Designing a minibinder against a DUF3795 protein

The target was a DUF3795 domain-containing protein. Its binding site was made of helices and neighbouring loops, where arginines and lysines lay among hydrophobic and uncharged polar side chains.

Target sequence: MIHPVSFKKHLIAPCGMNCGTCIAFLRDKNKCPGCRIKTPDKAVSVKQCIVPKCSYLQKTSSKFCYDCEKYPCQRIKNLDKRYRTKYRTSFIENLTIIKERGLESFLVFESERRTCNHCGFVLSVHRDHCIKCNQTIKN

Starting minibinder, 71 residues long: RPYPRLSFLDEDGALILIDHLMDLLDYNPEAYKNGEFAAERDAIRREFGLTPEQIEIGREAALAEYEAEQQ

In silico complex, binder last:
């Protein structure tokens, strides 16, 4: 029986990225801990997450970009377009689900769609196949 | 290969390098072009174990990718 993967709430980035599906998080070496984690001495992976540096985000109650007065700003539009076109996921759609149905409902949705139905490993948004068993991901 | 100029990295490394550099571009593309992120690029270079010439190839590849996305 294949048990769905689960994702911790802190892995869901302010921009709508599920960092638990990021290849930088999943790899064996030099792992990114997720963009909400502050690591003063491990700066490069965390520093690449543009949203934690944003002062407008800090003013929101949810600490998600959907609460920002500038939403959807050009940085979010760029990230969303990049991921929609290259990686078959939409950060704006994710943020809409989180806003309308709550973070816990979003995590269930992610668990259902990001579990390999062959081996149960997490499916990275950055690959068209399961990185553990190589099964092609059905779109 | 999505980034043929980055042959000195495996596919995952090339993807991660470009994502790091694209974050700088998404933040401030003019600052990126003007060299204002030199310290950030040097930190990325050191983490990936790259020569100055290799990170410059990455800087150019990420800029080309970013500009293609704007059209």
């Amino acid at each position: 029986m294949i048990h769905p993967v689960s994702f911790k709430k802190h892995l869901i980035a302010p921009c709508g990225m599920n960092c638990g599906t990021c290849i930088a998080f999943l790899r064996d070496k030099n792992k990114c801990p997720g963009c909400r984690i502050k690591t003063p001495d491990k700066a490069v992976s965390v520093k690449q997450c543009i949203v934690p540096k944003c002062s407008y985000l800090q003013k929101t109650s949810s600490k998600f970009c959907y609460d920002c007065e500038k939403y959807p700003c050009q940085r979010i539009k760029n990230l969303d377009k990049r991921y929609r076109t290259k990686y078959r996921t939409s950060f704006i759609e994710n943020l809409t689900i989180i806003k309308e149905r709550g973070l816990e409902s979003f995590l269930v949705f992610e668990s259902e769609r990001r579990t390999c139905n062959h081996c149960g490993f997490v499916l990275s948004v950055h690959r068209d196949h399961c990185i553990k068993c190589n099964q092609t991901i059905k779109n | 290969r999505p980034y043929p100029r980055l042959s000195f990295l495996d596919e995952d490394g090339a993807l991660i390098l470009i994502d790091h550099l694209m974050d700088l571009l998404d933040y401030n593309p003019e600052a990126y072009k003007n060299g204002e992120f030199a310290a950030e690029r040097d930190a990325i270079r050191r983490e990936f174990g790259l020569t100055p010439e290799q990170i410059e190839i990455g800087r150019e590849a990420a800029l080309a990718e970013y500009e293609a996305e704007q059209q």

All structures and outcomes here came from computation, so they are plausible predictions that no measurement has checked.

The binder's first helix supplied most of the starting interface, running from D12, beside target R127, to Y27, against target R75. Binder E47 in the third helix touched target V44. In the fourth helix, binder E65 and E69 formed salt bridges with target K86 and R82, respectively, while binder Y3 hydrogen-bonded to that lysine from a loop. Each variant was made from, and compared with, the best design so far, called the parent. Swaps always refer to binder residues.

The first variant, D26->T, replaced a first-helix aspartate that rested against target N78 and formed a salt bridge with target R82. Computed binding went down, and the starting design remained the parent. The variant could not be placed reliably on the target. Threonine is neutral and branched close to the backbone, so a lost charge pair or a less stable helix may have been responsible.

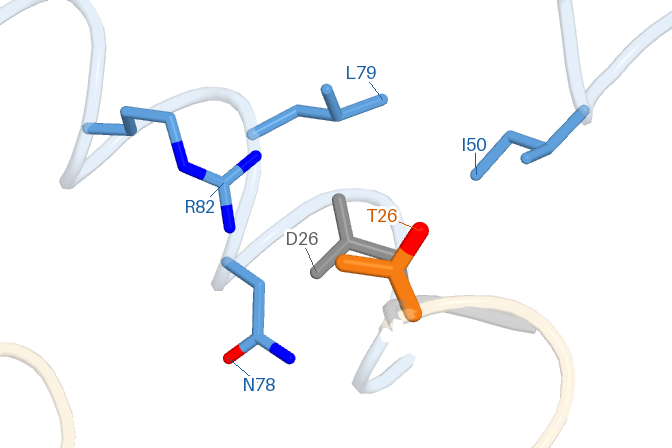
D26->T laid onto the parent's pose, with the old side chain gray, the new one orange, and target I50, N78, L79 and R82 blue. Throughout, dashed lines are the polar contacts of just the one model drawn; the text follows the consensus of the predictions, so the two can differ.

D12->E + E65->H altered the binder's partners in the salt bridges to target R127 and K86, respectively. Predicted binding fell sharply, and the pair was dropped. No trustworthy complex emerged. Glutamate keeps the charge but carries it farther out, while histidine gives up the negative charge; either could have upset a pairing.

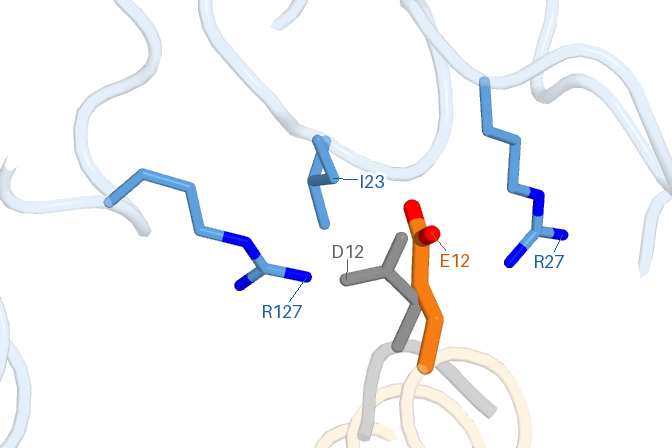
D12->E, shown with target I23, R27 and R127.

E47->Y put an aromatic ring where a third-helix glutamate had leaned on target V44. Computed binding was about the same, so the parent stayed. The tyrosine lay against target N30 and A43 and hydrogen-bonded to the backbone of that asparagine. It appeared to have traded one contact for others of similar worth.

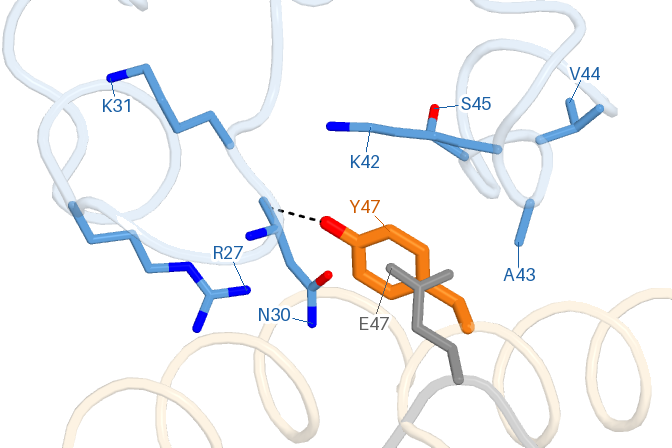
E47->Y amid target residues including N30, A43 and V44.

D12->E + A43->L lengthened the acid paired with target R127 and enlarged a third-helix alanine that only grazed target V44. Binding went down in the prediction, and neither swap was kept. The binder's placement was uncertain. Both variants containing D12->E had now lost ground, which cast suspicion on the longer acid, although it was never tested alone.

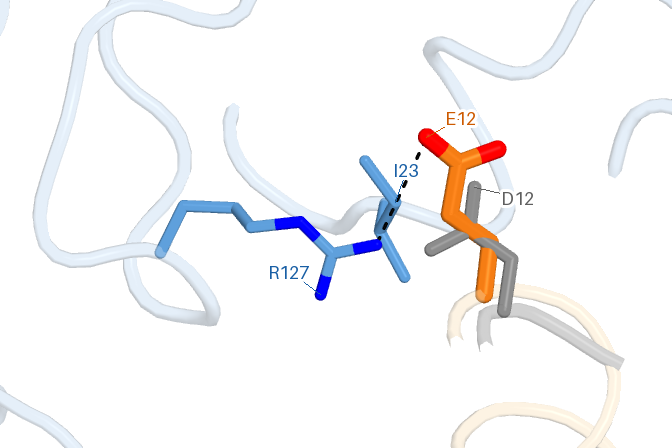
D12->E beside target I23 and R127.

In M22->F + E65->L, the first-helix methionine had lain against target R82, and the glutamate had paired with target K86. This combination lowered computed binding and was set aside. Its contacts could not be read with confidence. Leucine cannot form a salt bridge, and a rigid ring may have fitted less well than flexible methionine, but the two effects were not separable.

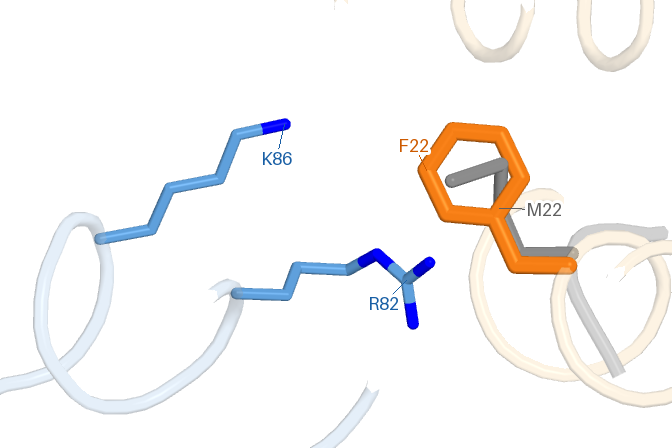
M22->F with target R82 and K86.

H20->M + D26->A changed two first-helix residues, a histidine touching target Q48 and the aspartate engaging target N78 and R82. Modelled binding declined, leaving the parent in place. There was no dependable bound arrangement to inspect. The result agreed with a need for an acid at binder position 26, though losing the histidine might also have mattered.

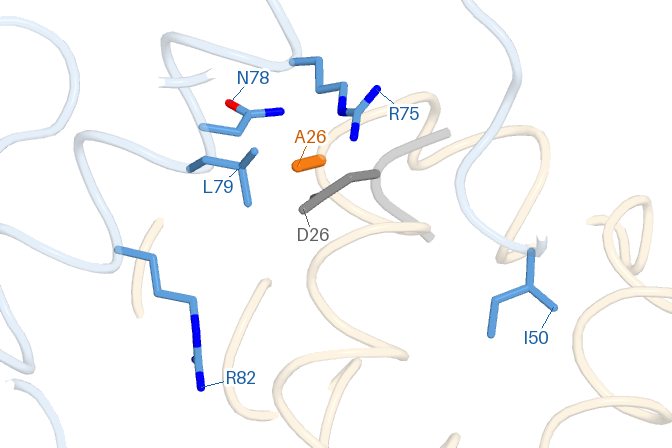
D26->A among target I50, R75, N78, L79 and R82.

I44->V shortened a third-helix isoleucine that had no consistent contact with the target. Computed binding held roughly level, and the swap was not carried forward. The valine made no lasting contact either, which probably explained why removing a carbon mattered so little.

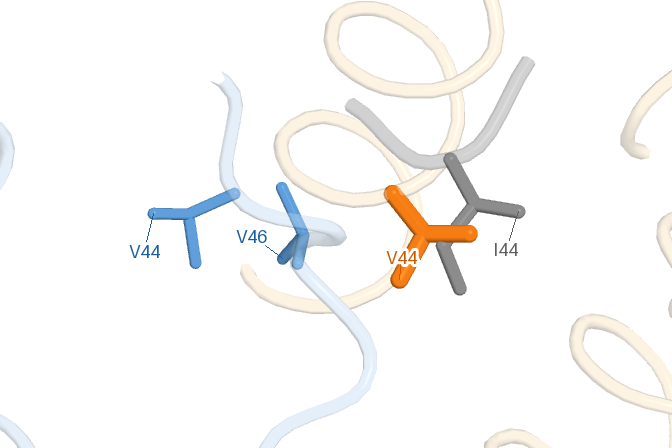
The binder's I44->V swap near target V44 and V46.

Three swaps came together in I16->V + M22->L + Y66->F. The first-helix isoleucine had touched target A24 and R27, the methionine had met target R82, and the fourth-helix tyrosine had just brushed target N78 and R82. Computed binding went up, and this variant became the parent. Each new side chain kept its predecessor's contacts. Elsewhere, binder D12 gained contact with target I23, and binder D23 formed a hydrogen bond to the backbone of target I50. These conservative changes may have let the first helix settle more snugly, but none could be credited alone.

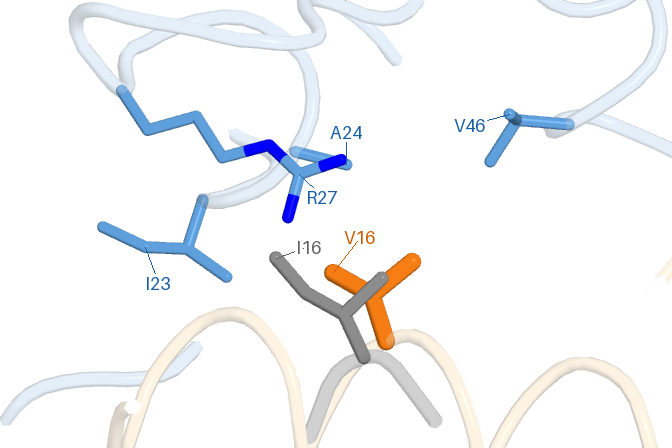
I16->V with target I23, A24, R27 and V46.

V16->I + I44->F restored isoleucine where valine touched target A24 and R27, and placed a ring at a position that now skimmed target Q48. Predicted binding rose, and both swaps passed into the new parent. Binder I16 reached target I23 as well as A24 and R27, while binder F44 rested on target S45. Binder E11 also gained packing and a salt bridge with target R127, and binder A43 met target V44. The larger side chains plausibly filled the interface better, though their separate shares were unknown.

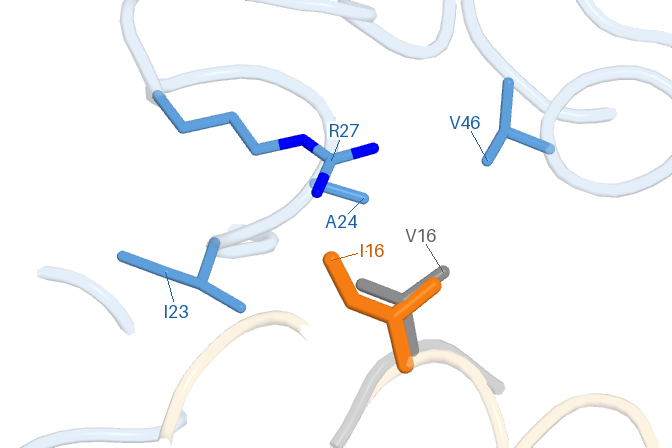
V16->I facing target I23, A24, R27 and V46.

I16->V + L22->Q trimmed the side chain lying on target I23, A24 and R27 and replaced the leucine against target R82 with a polar amide. A large drop in computed binding followed, and the parent was retained. No reliable bound structure was obtained. Because valine at binder position 16 had appeared in an earlier parent, glutamine was the likelier cause, perhaps through poorer packing against the arginine's hydrocarbon stem.

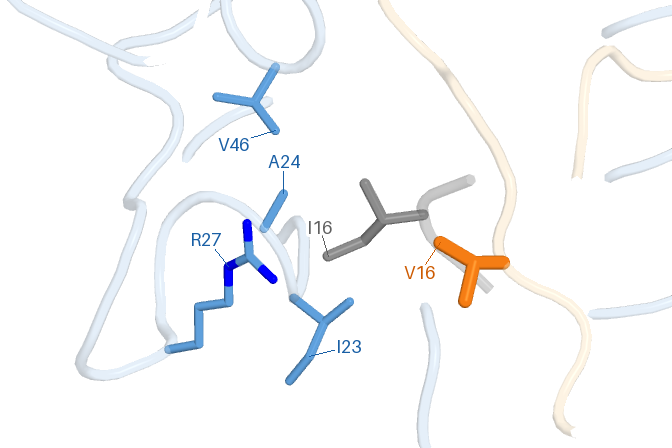
I16->V laid onto the parent's pose, with target I23, A24, R27 and V46.

D23->G + E65->H removed two acids, one hydrogen-bonded to the backbone of target I50 and the other paired with target K86. Computed binding went far down, and the variant was discarded. The glycine scarcely reached target I50, and the histidine had no stable partner. Binder Y3 also lost its hydrogen bond to target K86, and binder E11 lost its hold on target R127. The combined losses probably explained the drop, and glycine's flexibility may also have loosened the first helix.

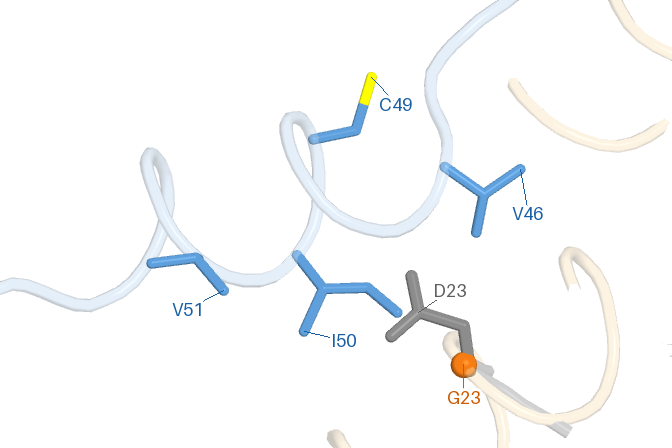
D23->G beside target V46, C49, I50 and V51.

The single swap D19->M replaced a first-helix aspartate that hydrogen-bonded to target Y83. Modelled binding went up, making this the next parent. The methionine settled against target H126, while binder E11 lost its packing and salt bridge with target R127 and binder A43 lost its packing against target V44. Burying a carboxylate means stripping away tightly held water, so a flexible nonpolar side chain may have suited this spot well enough to outweigh the lost contacts.

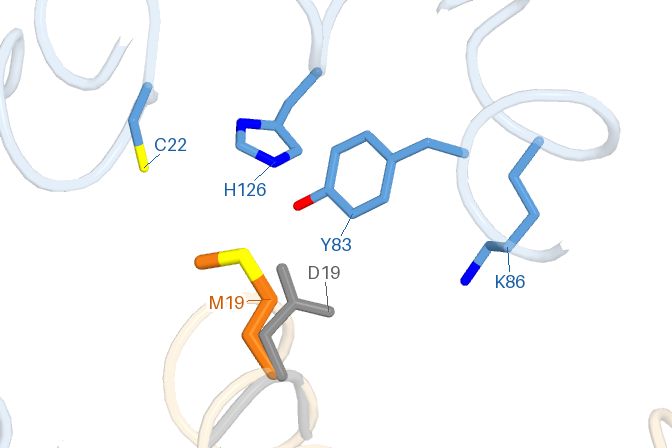
D19->M among target C22, Y83, K86 and H126.

L22->E put an acid in place of the leucine lying against target R82. Predicted binding dropped steeply, so leucine stayed. The prediction gave no clear placement for this variant. An acid beside an arginine can look attractive, but target R82 already paired with binder D26 and E69. Another carboxylate may have repelled those acids while sacrificing nonpolar packing, a reading consistent with the earlier glutamine variant.

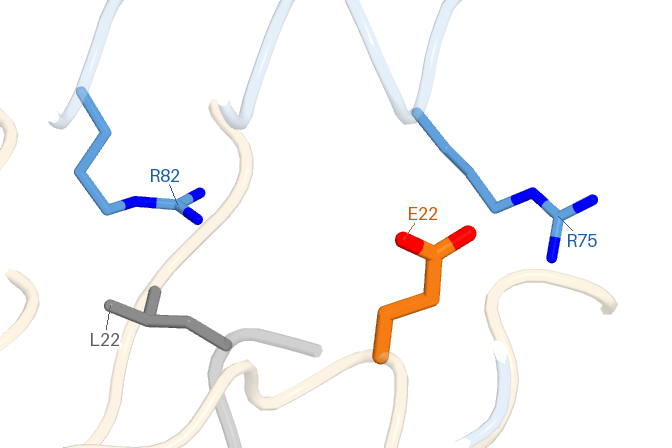
L22->E laid onto the parent's pose, with target R75 and R82.

In D12->Y + E47->D, the aspartate had touched target I23 and paired with target R127. The glutamate by now lay against target V44 and S45, hydrogen-bonding to both the side chain and backbone of that serine. Computed binding was much lower, and neither swap survived. The tyrosine lay on target I23, A24 and R27 without the salt bridge, and the shortened acid made only glancing contacts. Binder E11 regained its salt bridge to target R127, and binder D26 met target N78, but these gains apparently could not replace the lost polar interactions.

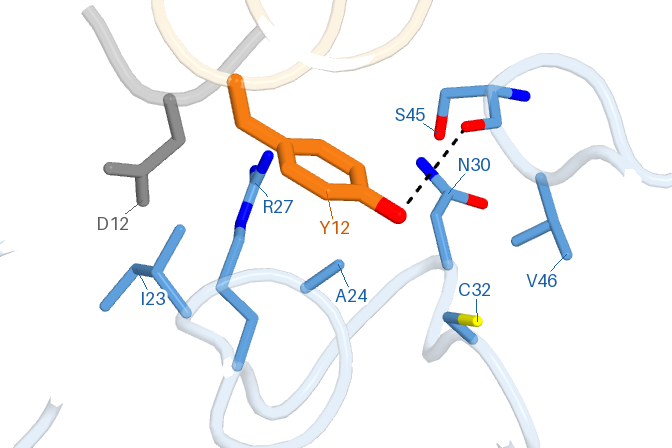
D12->Y with nearby target residues, including I23, A24 and R27.

D12->R + Y27->F reversed the charge beside target I23 and R127 and removed the hydroxyl from a ring resting on target I50 and R75. The pair sent predicted binding far down, and the parent stood. The bound geometry was too uncertain to interpret. Repulsion between the new arginine and target R127 was a reasonable explanation, although a role for the missing hydroxyl could not be excluded.

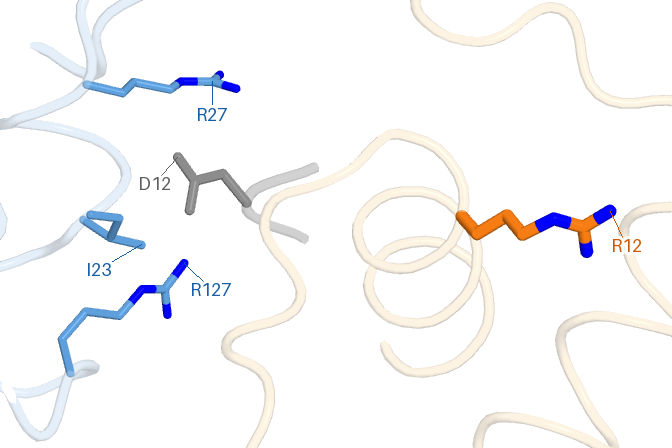
D12->R laid onto the parent's pose, with target I23, R27 and R127.

E11->T changed a first-helix glutamate that, in this parent, only brushed target R127. Computed binding was essentially unchanged, and the parent was kept. Threonine made the same faint contact, suggesting that the charge at this position contributed little.

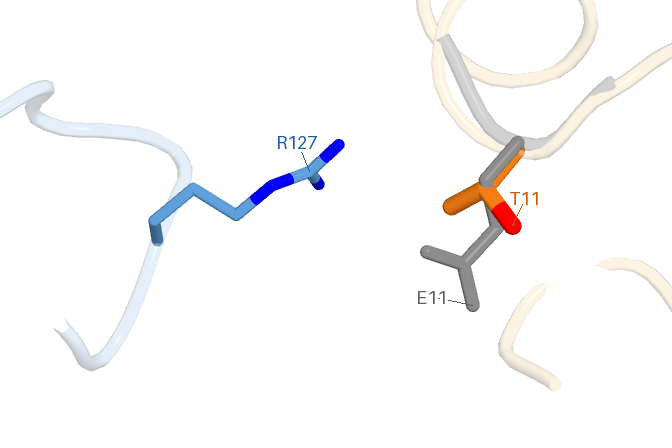
E11->T next to target R127.

The best design overall was the parent established by D19->M. It differed from the start by D19->M + M22->L + I44->F + Y66->F, and its computed binding was far higher.

Final sequence: RPYPRLSFLDEDGALILIMHLLDLLDYNPEAYKNGEFAAERDAFRREFGLTPEQIEIGREAALAEFEAEQQ

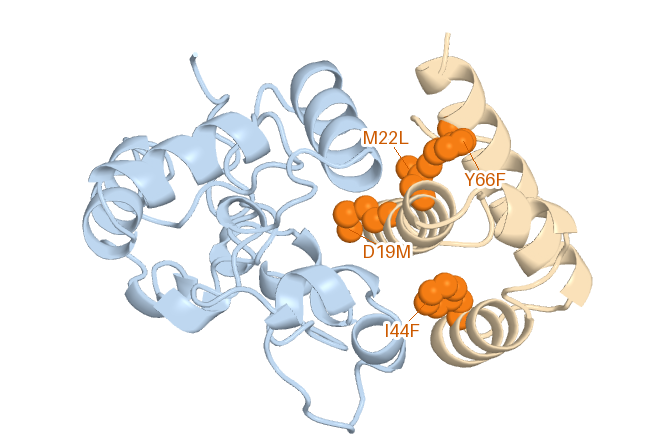
The whole final complex, with the target pale blue, the binder pale orange and the side chains that differ from the start as orange spheres.

Against this target, the predictions favored well-placed acids around a band of nonpolar packing. In the confidently modelled final interface, binder D12 paired with target R127, binder D26 and E69 with target R82, and binder E65 with target K86, supported by binder Y3. Binder D23 and E47 supplied hydrogen bonds to target I50 and S45, respectively, although tyrosine was tolerated at binder position 47 in the starting design.

For packing, the predictions favored methionine at binder position 19, joining binder L15 against target H126, and an aliphatic residue such as leucine at binder position 22, against target R82. Binder I16 covered target A24 and R27, binder Y27 covered target I50 and R75, and binder F44 finished against target Q48. The phenylalanines at binder positions 44 and 66 were supported only in combination with other swaps. The clearest changes to avoid were an acid at binder position 22 and loss of the acid at 26. With less certainty about individual causes, the predictions also disfavored replacing binder D12, D23 or E65, or shortening binder E47.